# Tuning a minibinder against a Pedobacter 5'-nucleotidase

The target is a 5'-nucleotidase from Pedobacter, or possibly one domain of it: MESKRRSFLKNASILAGTALVSSPLSALAEVNKTIKSLANGHHLTVYHTGNLKGHLESNAEQLGGLREIHKLIERQEHSGLILDVGNFMGKVPAYEVISQMNRAGYHAAAIGANELSAGQEELAALLPDLSFPLVSCNYKFSNPALSAEVKTYVIIHFGRLKIGITGLAEKVQVEGLRFQDPYLSLNKVSAFLKTEKKCDFVICLSNLNAEDKSYSNIYLAGRSAYVDFIIGKNGTKVMSGAMISRNSKKEEVVLSQVGYDGIILGKTSFKWNDLKEKSGFSHQYLVAGLPLKNNEKQAGRMLHKMATANA

The starting binder has 71 residues: MSSKKERLFRRMIRRFGIALEDIGLDEEEVEAIRSFFEKLFKINEELGLQFLFAMAALASEYGGVFIEEED

Predicted complex (target, then binder):
């Protein structure tokens, strides 16, 4: 941290001097040259949640809740992106959920039905308190604040990587909310992110209903293009890990699910070689509130219980 | 009355500040950098934005997480 701070300030001072002596255009050229001279190999870790439903504290078994998710992320060796697929609101005051998500360091979230349960005006009133953007490619809002501040996409710069992130969700009955076809909407934004914005990786935060016959994450993946990673809502089937599917261009798409109530943390890591070619990925589910030892095995058992409990 | 570019600049300078904190810059250092970019943006909005995004990309190479929001 101190070494990185010092190195950054040294380069920033030189570049500021260039801007004053020559021009901002000359400084811009030097920034790009400096970036090219740095190491090329990168990794990306994504920590992902969904369906927190306002659970801040652990349950009676001392599992789950956003505070335990935060502690679990802090114990991980690698920093990463922290993303939520939506339905993070619940019965507790929204301000408390937002405060804890900000403290945990979330970088982006999709919008689910829970965020809209009290209507657009109530969600809009919360926007100033968020430290992270909300993303949706398939909701259009009549509320001016939501229309202006909810982003179709964001691009996160993580190391040398440009990570395009969007979200989408199921149809909900909310006054003034226009639902657009998630398949068409995703393809439009993913094509833009990949071909125009030159993103190295594209993530879709999906809050589709896993039981919906019209729209599912498997169909979403198969009809997609330029999407690398889809994080979706929990289904009724037992999850054994990430699923690999093929999109409309016959390219691989990694699919991962989320749990509920802050019990399950997804952790997916991707690596690139020096030519910016994907060279590997790994995936785990972890249980918030359990020690790290044997956590992944216990997460598999917990996911099985969660899937069969609805039967 | 804020222009589209001024609104974008204000969002992006805030995001840049967060990325600088990720690297370990203190509040005084972050403010000095913000002040520099505010002056640059007043001189030339387009070049100010371009330089801001380039420096944010550089910050990410040093461990910052920079969130670039759509316009």

The site has two parts. Helices near the target's N-terminus offer a largely hydrophobic surface around Phe8, Leu15 and Val31, which the binder meets with its three helices. Farther along, a target strand from Val154 to Phe158 pairs with a short strand near the binder's C-terminus.

Every structure and outcome here is computed, and none comes from a binding experiment. Each design is built on the best one so far, called the parent, and compared with it.

Design 1. Should the binder take lysine in place of Arg34, serine in place of Ala57 and alanine in place of Glu61, it is predicted to hold the target more tightly. In the third helix, Ser57 makes a hydrogen bond to target His157, which the alanine only grazed. Ala61 stays against target Ile35 but gives up the glutamate's contact with Leu38 and salt bridge with Arg160. Position 34 has no lasting contact either way. The new hydrogen bond is a plausible source of the gain, though no substitution is tested alone. All three carry forward.

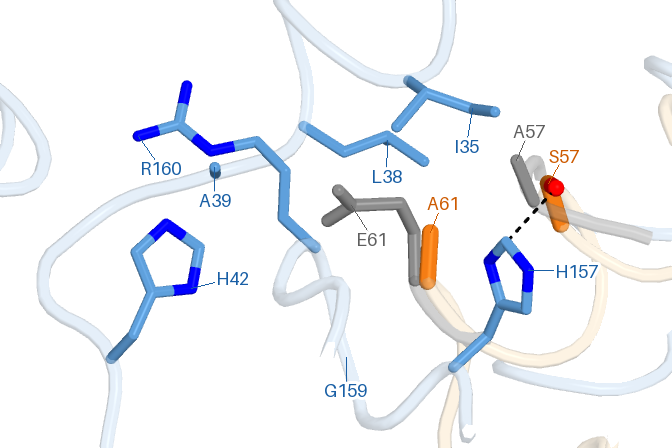
Alanine in place of Glu61 and serine in place of Ala57 near target Ile35, His157 and Arg160, with old side chains gray, new ones orange and target residues blue. In every panel, a dashed line is a polar contact in that particular model; a bond that most other predictions lack is treated as absent in the text.

Design 2. Putting alanine in place of Phe51, leucine in place of Ala61 and glycine in place of Glu69 appears to impair predicted binding severely. The binder cannot be placed reliably, so only the old contacts offer clues. In the parent, Phe51 lies against target Ala19, Pro24, Ala27 and Leu28, while Glu69 forms a salt bridge with target Lys151. Alanine would leave much of that hydrophobic patch uncovered, and glycine would remove the charge and may loosen the strand. The parent stays.

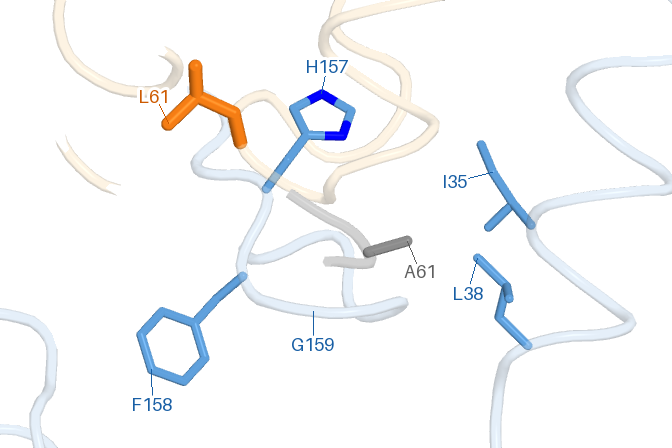
Leucine in place of Ala61, laid onto the parent's pose near target Ile35, Leu38 and His157.

Design 3. The change to tyrosine in place of both Phe51 and Glu68 hurts modelled binding badly. Tyr51 still covers the hydrophobic patch and adds a hydrogen bond to the backbone of target Pro24. Tyr68 keeps its backbone pairing with target Ile155, but loses the glutamate's packing on that residue and its hydrogen bond to His157. Binder Tyr62 also leaves target Lys4. These losses point more toward position 68, although a cost from the hydroxyl at 51 cannot be excluded. Neither tyrosine is kept.

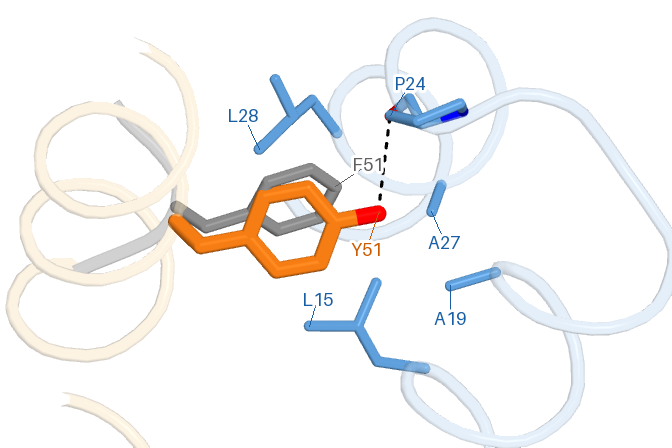
Tyrosine in place of Phe51 among target Leu15, Ala19, Pro24 and Leu28.

Design 4. With lysine in place of Arg14 and aspartate in place of Glu29, the binder is expected to hold the target more loosely than the parent does. Glu29, in the second helix, forms a salt bridge with target Arg5. Aspartate has the same charge but is one carbon shorter, and it scarcely reaches the arginine. Lys14 merely brushes target Ser131, where Arg14 had no stable contact. Lost reach is the likelier explanation, and the parent is retained.

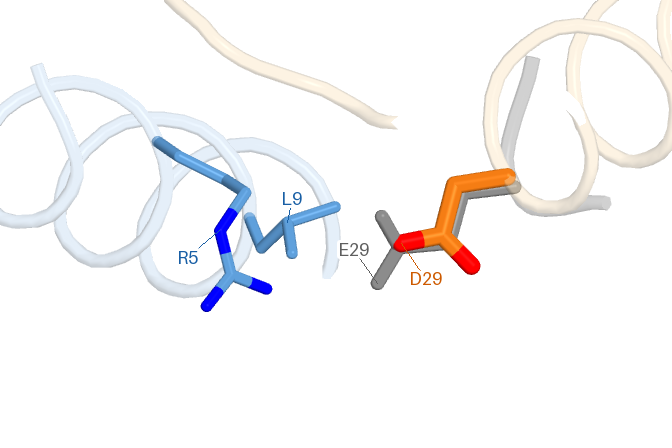
Aspartate in place of Glu29 beside target Arg5 and Leu9.

Design 5. According to the prediction, the variant with isoleucine in place of Phe37 and alanine in place of Ser60 binds better than the parent. Ala60 loses the serine's side-chain hydrogen bond to target Gly159, but keeps the backbone bond and still rests on His157. Position 37 makes no consistent target contact before or after. Elsewhere, binder Arg15, Leu25 and Phe36 recover their starting contacts with target Ser131, Leu9 and Ala16, respectively. The helices may be settling more favorably, through either substitution or both. This becomes the parent.

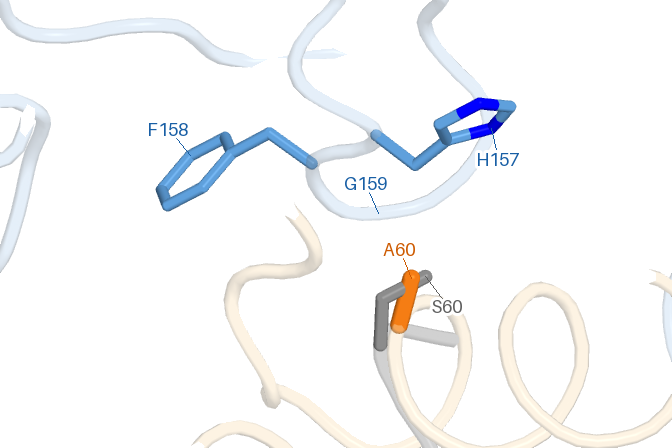
Alanine in place of Ser60 beside target His157, Phe158 and Gly159.

Design 6. For arginine in place of Asp22 and proline in place of Phe51, the direction of predicted binding is steeply downward. No dependable complex emerges. Asp22 only skims target Met1 in the parent, whereas Phe51 sits against target Leu15 and Ala19. Proline removes that aromatic ring and cannot donate a helical backbone hydrogen bond, so it may also distort the third helix. Both substitutions are dropped.

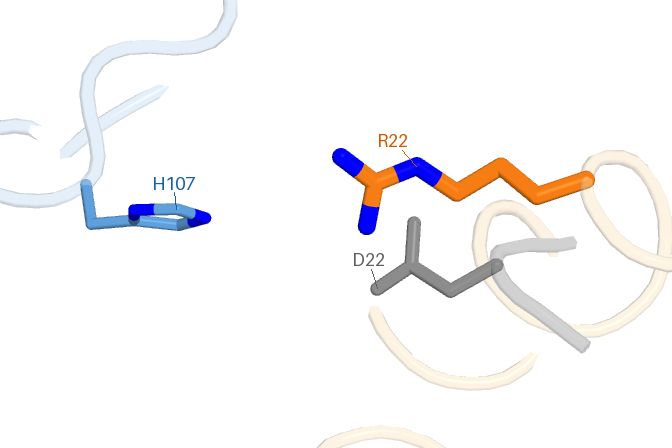
Arginine in place of Asp22, laid onto the parent's pose, with target His107.

Design 7. Should glutamate go in place of Gly24 and isoleucine in place of Phe66, the target is predicted to be held far more weakly. Ile66 preserves the backbone pairing with target His157 but loses the packing that the phenyl ring supplied. Binder Glu70 also loses its packing on target Lys151 and its hydrogen bonds to Thr152. Position 24 remains at the fringe, near target Arg5. A flat ring may suit the histidine better than a branched side chain, and the loop may miss glycine's flexibility. The parent stands.

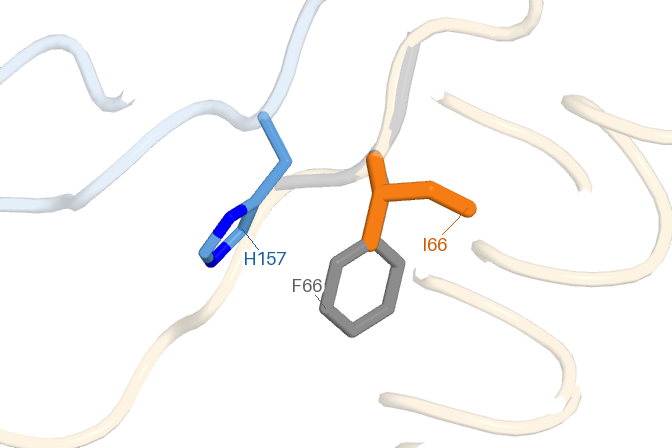
Isoleucine in place of Phe66 next to target His157.

Design 8. Glutamate in place of Ala61, together with aspartate in place of Phe66, appears to weaken computed binding greatly. The binder's position becomes too uncertain to read contacts from. In the parent, Ala61 touches target Ile35 and Phe66 lies on target His157. The starting binder accommodated Glu61, so suspicion falls mainly on Asp66, which is short, charged and generally a poor strand former. Neither is carried forward.

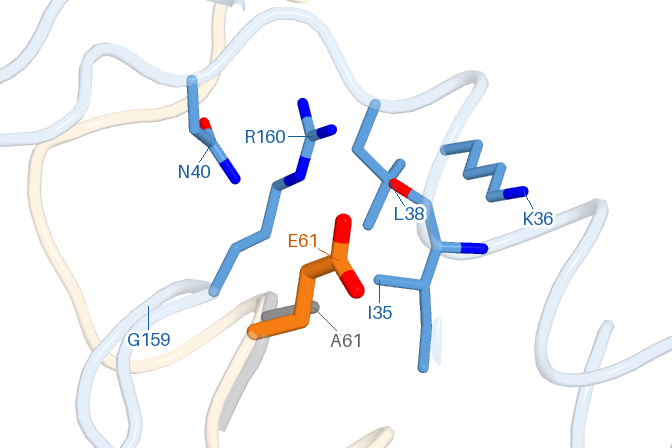
Glutamate in place of Ala61, laid onto the parent's pose near target Ile35, Leu38 and Arg160.

Design 9. The change to glutamine in place of Arg11 and lysine in place of Ala60 does heavy damage to predicted binding, leaving no trustworthy arrangement of the two chains. Arg11 sits near the like charge of target Lys151, so a neutral residue could in principle ease repulsion. Ala60, however, lies against target His157 with its backbone bonded to Gly159, and a long, charged lysine may not fit so close an approach. The parent is unchanged.

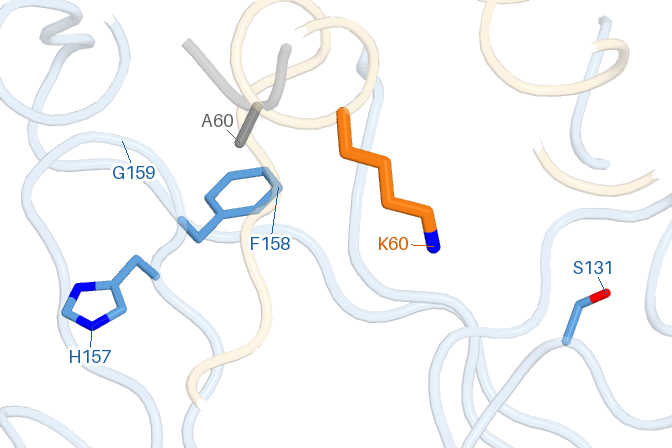
Lysine in place of Ala60, with target Ser131, His157, Phe158 and Gly159.

Design 10. After taking asparagine in place of Asp22, tyrosine in place of Phe66 and valine in place of Glu68, the binder is expected to grip far more loosely than the parent. Its placement is again unreliable. The parent's Phe66 and Glu68 both pair with the target strand and both engage target His157, while Asp22 is peripheral. Valine cannot supply the glutamate's side-chain hydrogen bond, which may contribute, but the effect of the tyrosine cannot be separated out. All three are discarded.

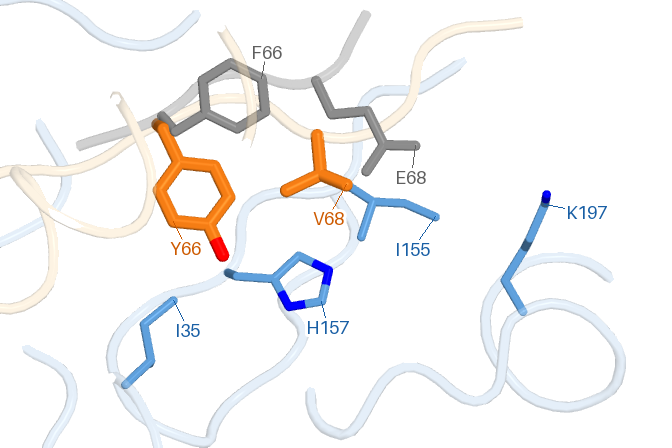
Tyrosine in place of Phe66 and valine in place of Glu68, with target Ile35, Ile155, His157 and Lys197.

Design 11. The prediction has the variant with tyrosine in place of Asp22 and tryptophan in place of Phe66 binding much worse than the parent. Trp66 keeps both the backbone bond and the packing with target His157, and Tyr22 only grazes target Ser79. Farther away, binder Arg15 loses its bond to target Ser131, and binder Glu70 loses contacts with target Lys151 and Thr152. The larger ring might nudge the strand, but the contacts do not explain so large a drop. The parent remains.

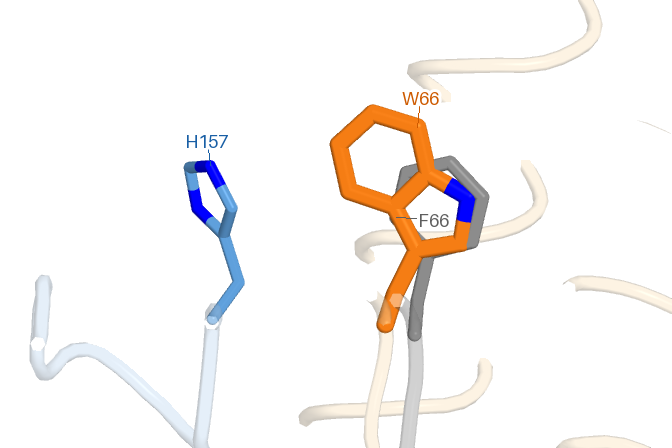
Tryptophan in place of Phe66 next to target His157.

Design 12. With tyrosine in place of Asp22, tryptophan in place of Ile23 and asparagine in place of Ala60, computed binding moves downward. Tyr22 now reaches target Ser99, Asn102 and Arg103, and Trp23 adds target Lys4 and Arg5 to the old contact with Phe8. Asn60, though, trades target His157 and Gly159 for a hydrogen bond to His107. Binder Leu25 also leaves target Phe8, and binder Glu29 loses its salt bridge with target Arg5. The bulkier residues seem to shift the binder, gaining new contacts at the expense of more useful ones. None is kept.

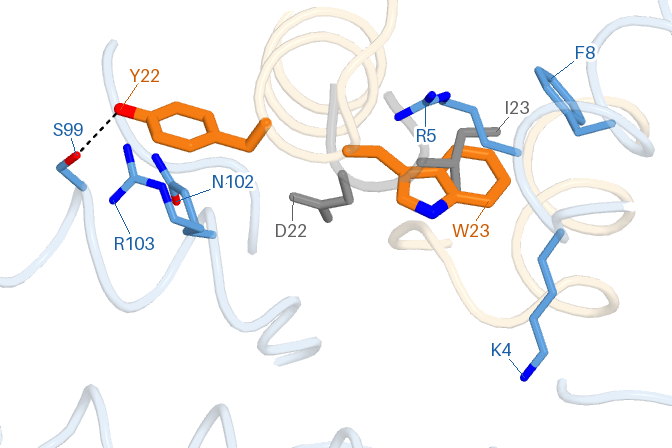
Tryptophan in place of Ile23 and tyrosine in place of Asp22, with the parent laid onto the new pose near target Arg5, Phe8, Ser99 and Arg103.

Design 13. Should the binder adopt asparagine in place of Phe16, isoleucine in place of Val65 and proline in place of Glu68, its modelled hold will be far weaker. No credible bound structure results. Proline lacks both the backbone NH used in strand pairing and the side chain that bonds to target His157, so it is a likely cause. Phe16 has only glancing contact with target Phe8 but may support the binder's own fold, and Val65, against target His107 and Phe158, changes least in chemistry. The parent stays.

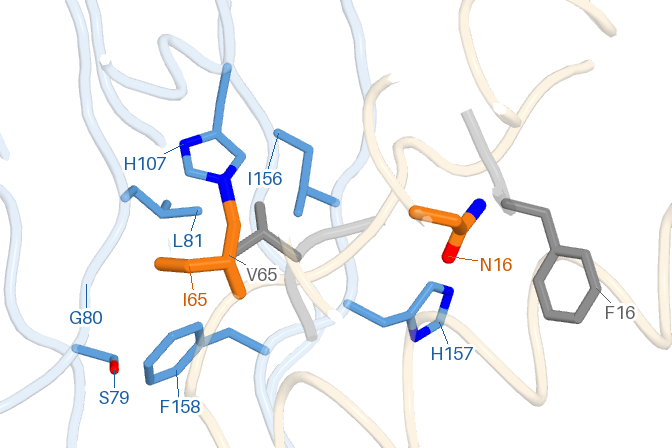
Isoleucine in place of Val65 and asparagine in place of Phe16, with target His107, Ile156, His157 and Phe158.

Design 14. Threonine in place of Val65 and proline in place of Glu70 appear to improve predicted binding. Thr65 keeps contact with target Phe158 but not His107. Pro70, just beyond the strand, rests against target Lys151 and Tyr153 without the glutamate's hydrogen bonds, and binder Arg15 loses its bond to target Ser131. The contacts alone do not account for the gain. Proline may stiffen the tail in a suitable shape, though threonine could share the credit. Both are kept.

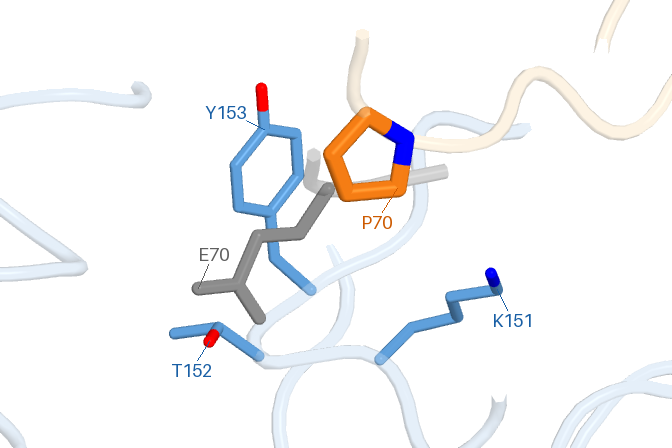
Proline in place of Glu70 beside target Lys151, Thr152 and Tyr153.

Design 14 is the best overall, with a confidently modelled interface and far better predicted binding than the start. It carries Lys34, Ile37, Ser57, Ala60, Ala61, Thr65 and Pro70: MSSKKERLFRRMIRRFGIALEDIGLDEEEVEAIKSFIEKLFKINEELGLQFLFAMASLAAAYGGTFIEEPD

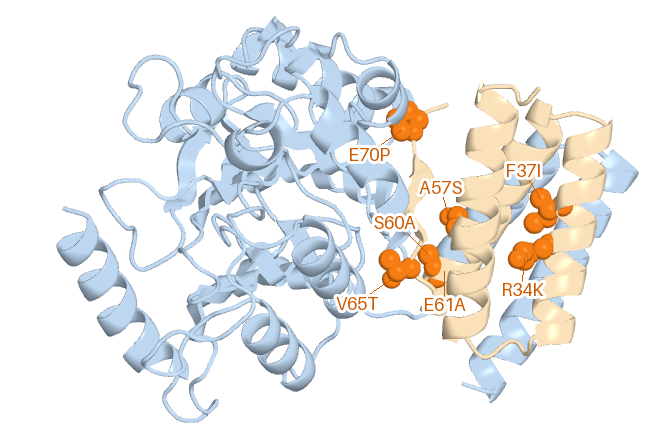
The whole final complex, with the target pale blue, the binder pale orange and side chains that differ from the start as orange spheres.

On the helical side of the site, the predictions favor a hydrophobic cluster around target Phe8, formed by binder Leu20, Ile23, Leu25, Met55, Leu58, Ala59 and Tyr62, with a glutamate at 29 long enough to reach target Arg5. They also favor keeping binder Phe51. Every design replacing it fares far worse, although each has other substitutions and the ring is not among the final complex's steady contacts.

On the strand side, they favor binder Phe66 and Glu68 for backbone pairing and contact with target His157, with hydrophobic Ile67 between them against target Val154 and Ile156. Small side chains at binder positions 57, 60 and 61, an acid at 69 facing target Lys151, and Thr65 with Pro70 complete the preferred surface. With the caution that substitutions always come in groups here, the predictions argue against bulk at 60, a shorter acid at 29, replacing Phe66 or Glu68, and proline within the third helix or the paired strand.